The binder, a nanobody, covered a surface of a gammaproteobacterial methyltransferase type 11 domain-containing protein made up of the N-terminal loop, the aromatic helix after it, and nearby helices bearing histidines and glutamate. Every structure and binding effect described here was computed rather than measured. Numbering runs sequentially along each chain.

Target: MSHTEQTERWTDTEAQWYADNYGDWPTTRMPLNAVEWHGDETVVDLGCGTGSSLRHLTTLCPSGRLIGIEPTPAMLAIARKQTDEAGLSDRIDYQAGAAEAIPVADRCVDTVLAFSTYHHWQDIDASLTEITRVLKPGGRLLLSEEPEILNMHGFTLAEIETRLNRAGMSIVGTQRLREAPAECDLIVAAWPA

Starting nanobody: QVQLVETGGGLVQPGGSLRLSCAASGFTISTRYIGWARQVPGKGLEWVSYIEFFGFIYYQDSVKGRFTISRDNAKSTVYLQMNSLKPEDTAVYYCATYYLDKELNELKISWGQGTQVTVSS

Backbone model:
């Protein structure tokens, strides 16, 4: 009835449907292809879903340590299964968690990914505090959102950039990425050295 | 192809309730969002409430606590229960869905024809 959105988790069937229809949506890889990689980065993917972004990233970061954080147990199970089927279980670690309490130590992450997940954060300030906590000096955040979805949630890119600045990050760049039918806006933000 | 038909609008006094229904034909599991928008007289179209995929629900701040969205997938129907109605809730209410049209390879919004809700003494 009014037991609505915030406490419910997807059933196994719902998670599998998402995986089949949107798990490899182009927005999982478009931001990764738009930036430079050194190949050995420690990367945390917040709201990693089925793990598609991290599996793609193994080719861009062949020596990197890749960590997926996903709050939904059914989705996390799919991420592990698909990663095992791809032969990548020794490259990607998956952990339950949310952006508001990232289960990773201070100052150990080179890049945080937040793809299509900002609009779901329960506490934006807490999430940004956690992101800046785990980033190494000189680390970065890659944040992406689909424009229509941001608009439906009442967010703008300018508001996101303002919050990132208030959290102590510097905006490196913002760009629109397209791979029909998909599009997203990518913000790259740096944490001070 | 998704087609949407709204029912349940009408005239109601302030503090009253209405339940809107949106019957979908061609409703598919590829829907990304489904819910309700409204056209307030003299203002633009605004989202009121929607369901993202299967679980995440959003409410506009002005309706939180008063409106409840739900869906019955077996009946291909989305509902908007509107309680404690105020004159500022007067609008044409549209059911809408944001989905991937696989034939056209396009993300699209389909709209119903709308149903009038009037809150007036």
């Amino acid at each position: 009835m009014s037991h609505t959105e915030q406490t419910e988790r997807w059933t196994d069937t719902e998670a599998q449907w998402y995986a089949d229809n949107y798990g490899d949506w182009p927005t999982t890889r478009m931001p990764l292809n738009a930036v430079e990689w050194h190949g050995d980065e420690t990367v945390v993917d917040l709201g990693c879903g089925t793990g598609s972004s991290l599996r793609h990233l193994t080719t861009l970061c062949p020596s990197g340590r890749l960590i997926g954080i996903e709050p939904t147990p059914a989705m996390l199970a799919i991420a592990r299964k698909q990663t095992d089927e791809a032969g990548l279980s020794d490259r990607i670690d998956y952990q339950a968690g949310a952006a508001e309490a990232i289960p990773v130590a201070d100052r150990c992450v080179d890049t945080v990914l937040a793809f299509s997940t900002y609009h779901h954060w329960q506490d934006i300030d807490a999430s940004l505090t956690e992101i800046t906590r785990v980033l190494k000096p000189g680390g970065r955040l890659l944040l992406s959102e689909e424009p229509e979805i941001l608009n439906m949630h009442g967010f703008t890119l300018a508001e996101i950039e303002t919050r990132l600045n208030r959290a102590g990050m510097s905006i490196v760049g913002t760009q629109r990425l397209r791979e029909a039918p998909a599009e997203c806006d990518l913000i790259v933000a740096a944490w001070p050295a | 192809q998704v087609q949407l038909v709204e029912t349940g609008g009408g005239l109601v006094q302030p503090g009253g309730s209405l339940r809107l229904s949106c019957a979908a034909s061609g409703f598919t599991i590829s829907t990304r969002y489904i819910g309700w928008a409204r056209q307030v007289p003299g203002k633009g179209l605004e989202w009121v409430s929607y369901i993202e995929f299967f679980g995440f629900i959003y409410y506009q701040d002005s309706v939180k606590g008063r409106f409840t969205i739900s869906r019955d997938n077996a009946k291909s129907t989305v509902y908007l229960q509107m309680n404690s109605l105020k004159p500022e809730d007067t609008a044409v209410y549209y059911c809408a869905t944001y989905y991937l049209d696989k034939e056209l390879n396009e993300l699209k919004i389909s709209w119903g024809q709308g149903t009038q809700v009037t809150v007036s003494s």

At the start, CDR2 laid Phe53 and Phe54 against the target's aromatic helix, Arg32 in CDR1 formed a salt bridge with target Glu146, and CDR3 reached target Trp25, Glu148 and Pro181. This design was the first reference.

The predicted outcome for S30R + N105G was a large loss. Ser30 in CDR1 had grazed target Trp17 and Tyr22, and Asn105 in CDR3 had rested on target Pro181. The variant could not be placed reliably on the target, so the cause remained unclear.

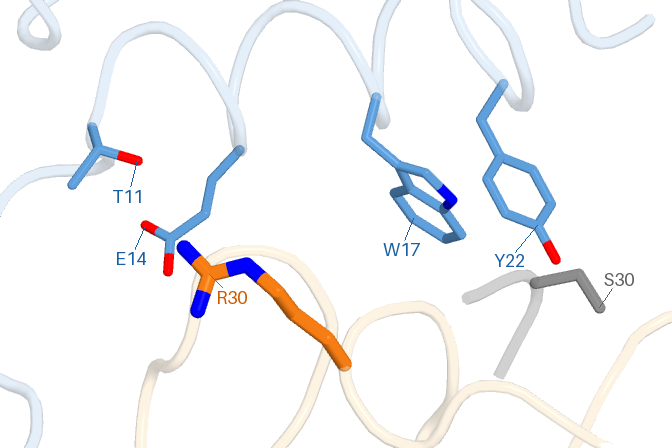
S30R, with the variant overlaid on the earlier pose near target Trp17 and Tyr22 (old side chain gray, new orange, target blue). Dashes in these pictures mark polar contacts in a single prediction; the text follows the consensus of the predictions, so the two can differ.

Modelled binding improved after G55H + I57V. Both CDR2 positions had only skimmed the target's N-terminal loop. His55 now hydrogen-bonded to target Thr7, Glu8 and Glu14 and packed against Trp10, while Val57 paired backbones with target Glu5. Together they seemed to fasten the loop to CDR2, and the variant became the reference.

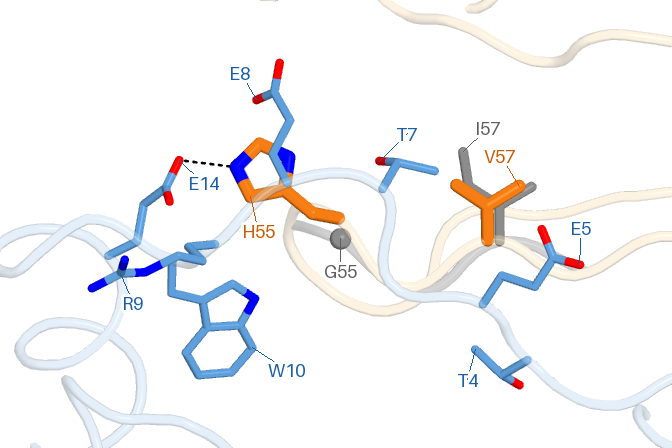
G55H + I57V beside target Glu5, Thr7, Glu8, Trp10 and Glu14.

S30H + F53D was predicted to weaken binding sharply. His30 met target Trp17 but lacked Ser30's backbone hydrogen bond to Tyr22. Phe53 had touched target Trp17, Tyr18 and Tyr22, whereas Asp53 reached only Trp10 and Tyr18. A small charged group probably suited these rings poorly, though neither mutation was tested alone.

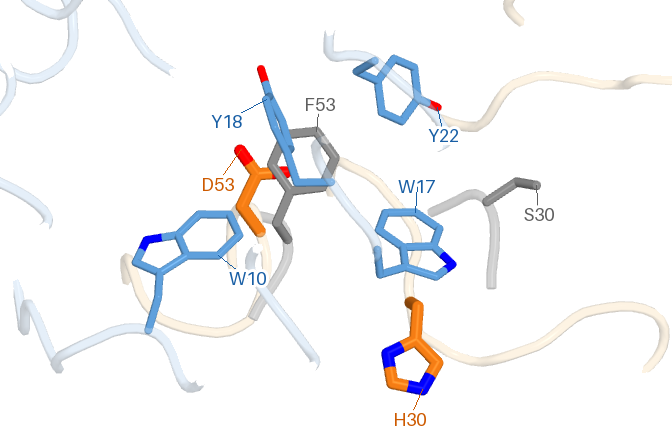
S30H + F53D among target Trp10, Trp17, Tyr18 and Tyr22.

Against the reference, I29G was expected to bind worse. Ile29 in CDR1 had leaned on target Trp17, and glycine kept no lasting contact. Removing the side chain likely cost hydrophobic packing and may have loosened the loop.

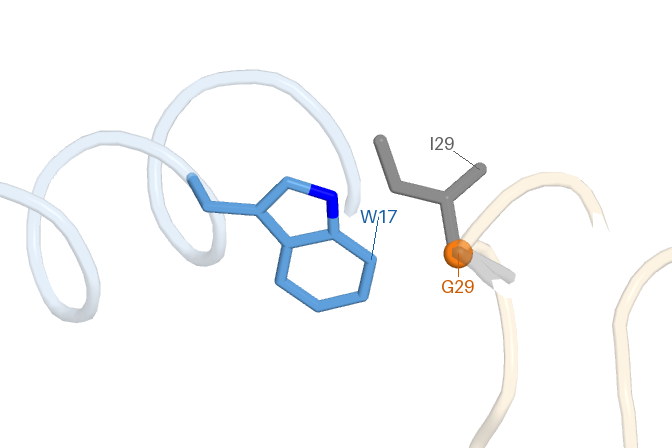
I29G next to target Trp17.

For H55G + F56Y, the computed result was a loss. Gly55 gave up histidine's hydrogen bonds and merely brushed target Gln6. Tyr56 kept phenylalanine's contact with Gln6 but exchanged target Trp10 for Glu5 and His120. The weaker hold on the N-terminal loop was a plausible cause.

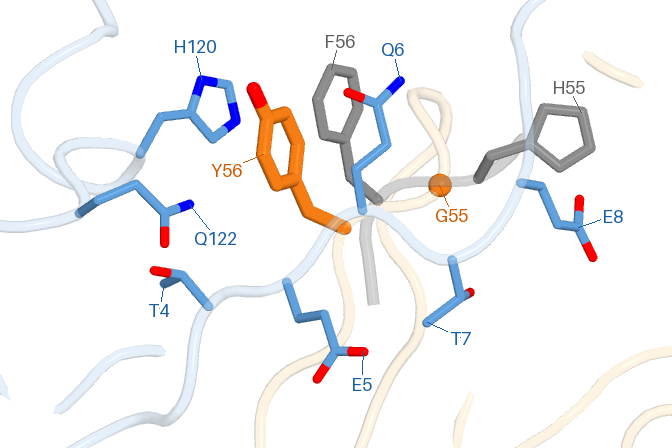
H55G + F56Y near target Glu5, Gln6, Thr7, Glu8 and His120.

After S30N + I109T, predicted binding improved. Asn30 dropped serine's backbone hydrogen bond to target Tyr22 and only grazed Trp17, and Thr109 in CDR3 drew back from target Glu148. Binder Leu107 picked up target Pro181, but hydrogen bonds disappeared elsewhere, so the contacts did not explain the gain. Both mutations were carried forward.

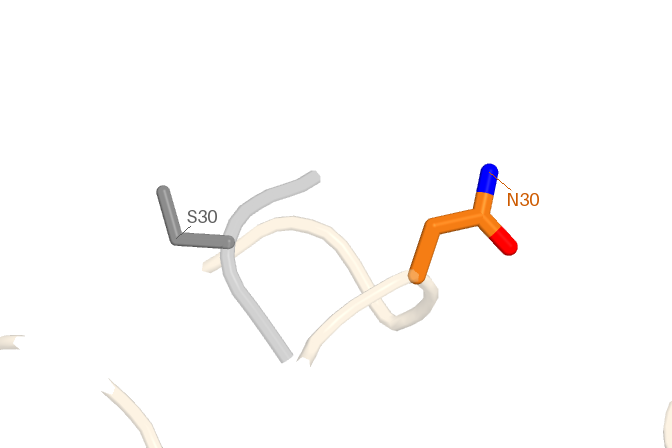
S30N, with the old binder overlaid on the new pose and no target residue near enough to draw.

Y33W + F56V was computed to weaken binding. Trp33 in CDR1 kept tyrosine's contacts with target Ile149 and Met152 and added His153, but its neighbor Arg32 lost target Tyr22 and the Glu146 salt bridge. Val56 retained target Gln6 while losing Trp10 and His120. Either extra bulk at 33 or shorter reach at 56 could have been responsible.

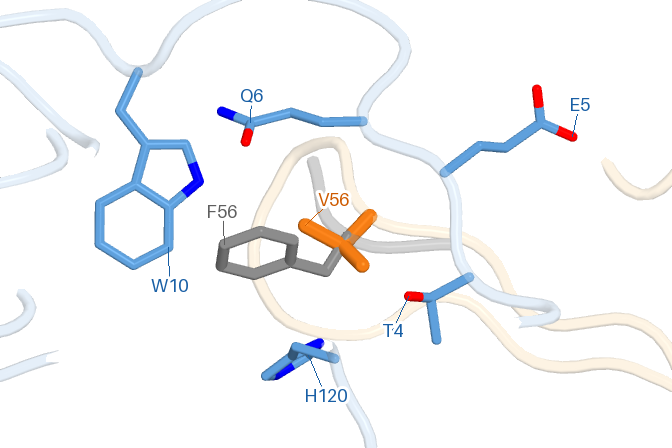
F56V near target Gln6, Trp10 and His120.

Compared with the reference, H55G alone bound worse in the model. The hydrogen bonds to target Thr7 and Glu14 vanished, and binder Val57 lost its backbone pairing with target Glu5. This isolated a contribution from His55, which appeared to support neighboring contacts as well as its own.

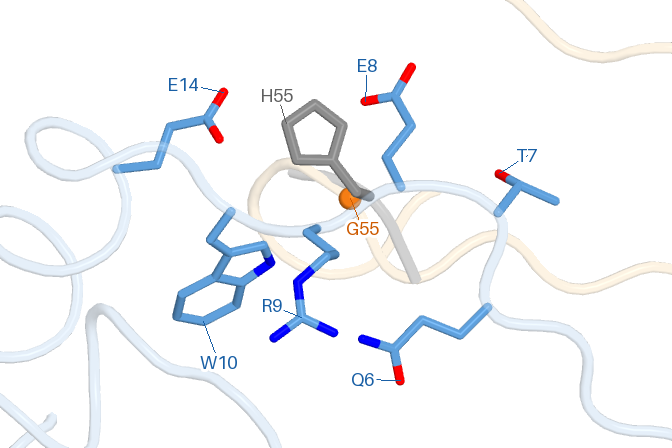
H55G beside target Thr7, Glu8, Trp10 and Glu14.

The modelled outcome for F53R + F54Q was a large loss. Arg53 hydrogen-bonded to target Tyr18 and His120 but left Trp10, Trp17 and Tyr22. Gln54 kept target Trp17 and lost Trp10 and Glu14, and binder His55 let go of target Thr7. New polar bonds apparently could not replace broad aromatic packing.

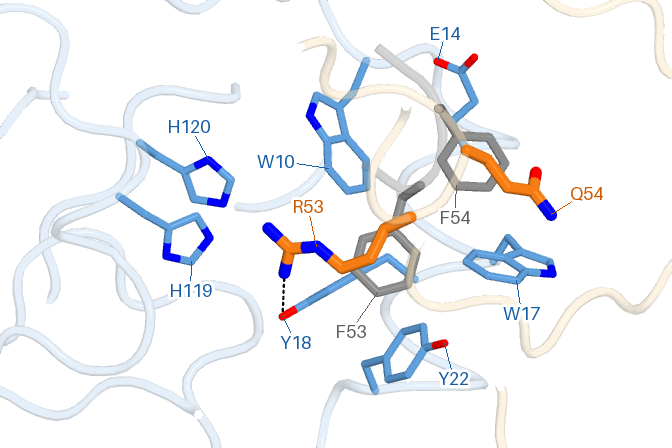
F53R + F54Q among target Trp10, Trp17, Tyr18, Tyr22 and His120.

Predicted binding fell after E52K. Glu52 in CDR2 had hydrogen-bonded to target His119, while Lys52 bonded to His120 instead, and binder His55 lost target Thr7 and Trp10. The longer, oppositely charged side chain may have shifted CDR2.

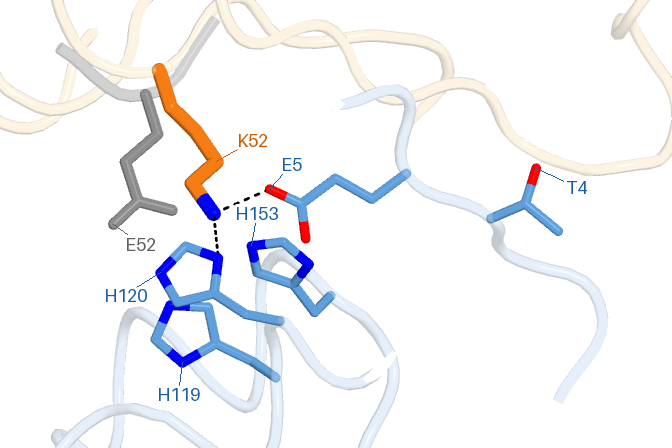
E52K near target His119 and His120.

H55R + Y58W was predicted to leave binding about unchanged. Arg55 preserved the backbone pairing with target Thr7 and formed salt bridges with Glu8 and Glu14, a reasonable match for this acidic stretch. Trp58 in CDR2 extended tyrosine's contacts with target Ser2 and His153 to His3, Thr4 and Met152, without net benefit. The reference stayed.

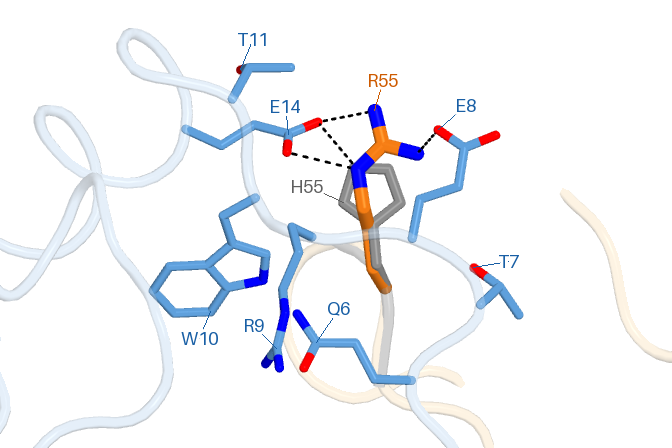
H55R beside target Thr7, Glu8, Trp10 and Glu14.

Y58W alone was expected to bind about as well as the reference. The larger ring again added target His3 and Thr4 and hydrogen-bonded to His153, but covering more of a probably mobile chain end seemed worth little. By comparison with the previous variant, arginine at 55 also looked roughly neutral.

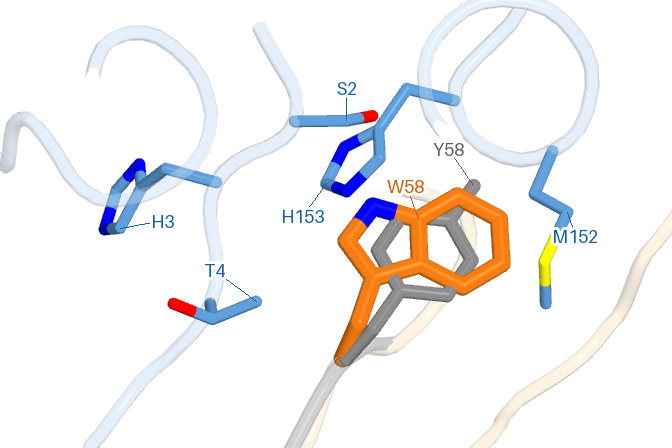
Y58W near target Ser2, His3, Thr4 and His153.

The computed outcome for Y98L was a wash. Tyr98 in CDR3 had lain against target Glu148, which leucine scarcely reached. The ring apparently contributed little beside this acidic residue.

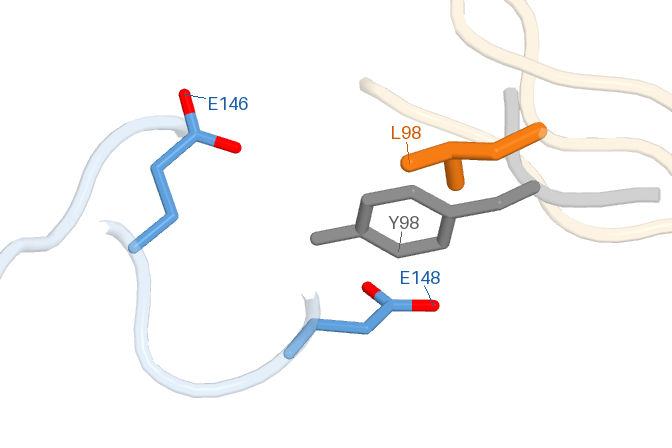
Y98L near target Glu146 and Glu148.

After F53Y + V57I, modelled binding was essentially unchanged. Tyr53 kept phenylalanine's contacts with target Trp10, Trp17, Tyr18 and Tyr22. Ile57 lost valine's backbone pairing with target Glu5, and binder His55 lost its bonds to target Thr7. New hydrogen bonds from binder Tyr33 to target His153 and from Tyr50 to target Met152 may have compensated.

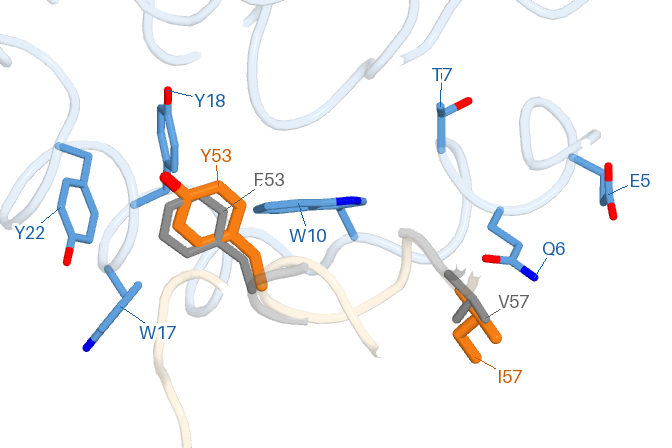
F53Y + V57I with target Glu5, Thr7, Trp10, Trp17, Tyr18 and Tyr22.

Y98R was predicted to strengthen binding. Arginine lay against target Glu148 as tyrosine had and added a salt bridge to it, although binder Leu100 and Leu107 left target Pro181. Since leucine at 98 had made no difference, complementary charge was the likely benefit. This variant became the reference.

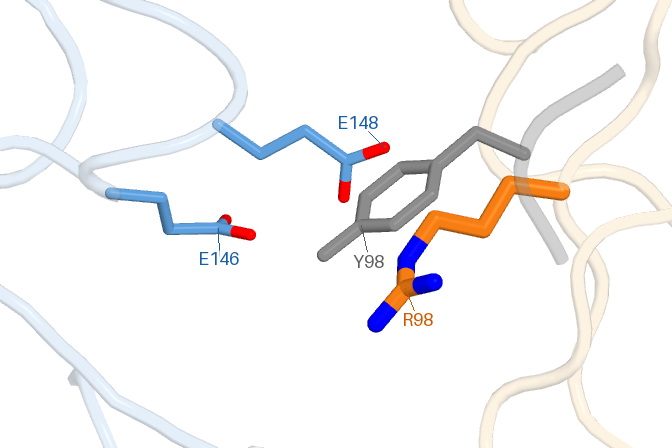
Y98R near target Glu146 and Glu148.

Against the reference, R32T + F53M bound far worse in the model. Thr32 lost arginine's contacts with target Tyr22 and Ile149 and its salt bridge to Glu146, and binder Arg98 lost its bridge to target Glu148. Met53 retained target Tyr18 and Tyr22 but neither tryptophan. Charge pairing and ring packing suffered together, so their shares could not be separated.

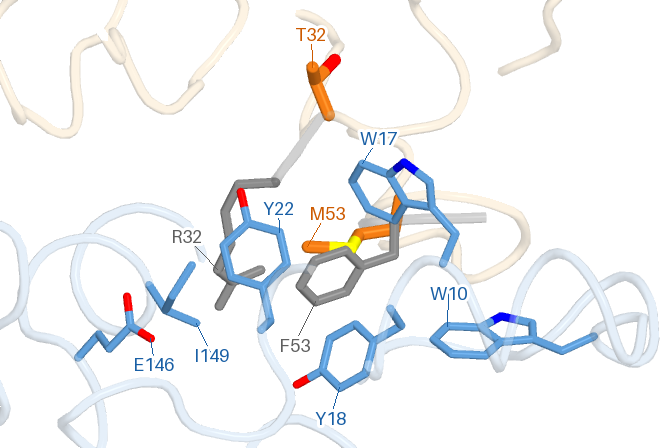
R32T + F53M with target Trp10, Trp17, Tyr18, Tyr22, Glu146 and Ile149.

The predicted result for F54Y + L100S was a large loss. Tyr54 kept target Glu14 and Trp17 but lost Trp10, and binder His55 no longer paired backbones with target Thr7. Ser100 in CDR3 still touched target Trp25 but lacked leucine's backbone hydrogen bond to Tyr22. Added polarity at either hydrophobic contact may have been costly.

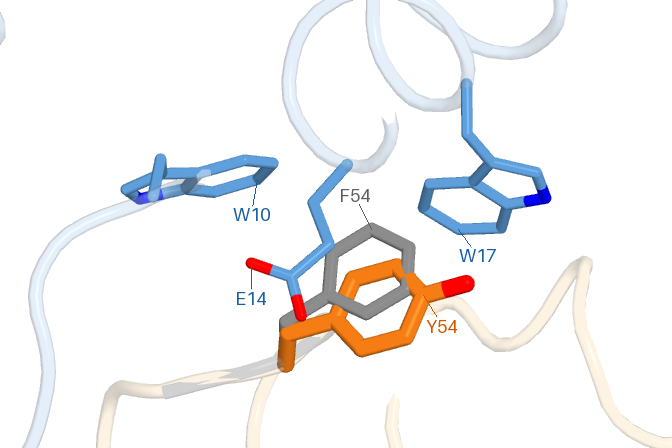
F54Y beside target Trp10, Glu14 and Trp17.

Computed binding dropped steeply after V57I + L107P. Ile57 kept valine's contacts with target Glu5 and Thr7, while Pro107 retained leucine's contact with target Trp25 and added Pro181. The contacts offered no explanation. Because isoleucine at 57 had been tolerated earlier, proline's constraint on the CDR3 backbone was the likelier cause.

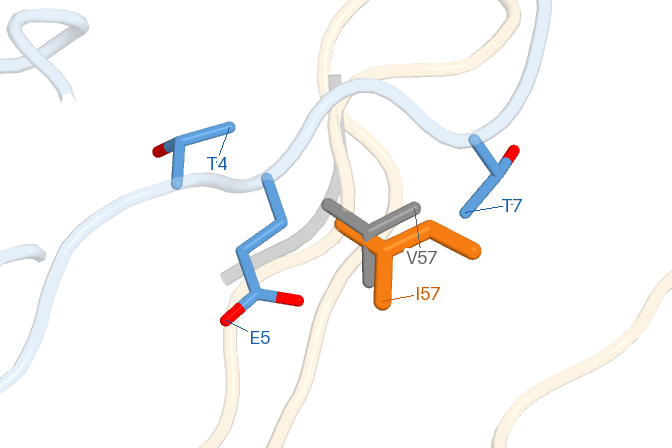
V57I near target Thr4, Glu5 and Thr7.

The best design carried S30N + G55H + I57V + Y98R + I109T and was predicted to bind far better than the start, with a confidently modelled interface.

Final nanobody: QVQLVETGGGLVQPGGSLRLSCAASGFTINTRYIGWARQVPGKGLEWVSYIEFFHFVYYQDSVKGRFTISRDNAKSTVYLQMNSLKPEDTAVYYCATRYLDKELNELKTSWGQGTQVTVSS

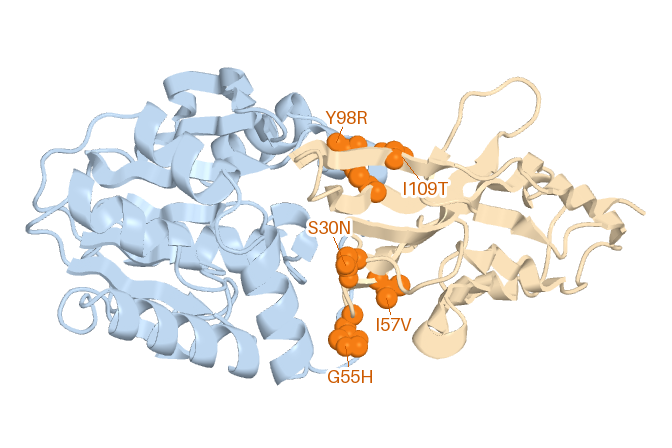
The final complex, with the target pale blue, the binder pale orange and side chains that differ from the start as orange spheres.

The predictions favored aromatic side chains at binder positions 53 and 54 against the target's Trp10, Trp17, Tyr18 and Tyr22, with phenylalanine at both and tyrosine apparently acceptable at 53. Along the target's N-terminal loop, they favored histidine or arginine at 55 facing Glu8 and Glu14, with Phe56 and Val57 alongside. Binder Glu52 suited target His119, and Ile29 was preferred to glycine near Trp17. Arginine at 98 suited target Glu148, and Arg32 paired with Glu146, although it was never changed alone. Binder Tyr33, Trp47 and Tyr50 covered target Met152, leucines at 100 and 107 covered Trp25, and a larger ring at 58 added nothing. Asn30 and Thr109 were favored as a pair for reasons that stayed unclear.

The clearest substitutions to avoid were glycine at 29 or 55 and lysine at 52, each predicted to weaken binding alone. On the less certain evidence of paired mutations, the predictions also disfavored non-aromatic residues at 53 or 54, removing the charge at 32, and proline at 107.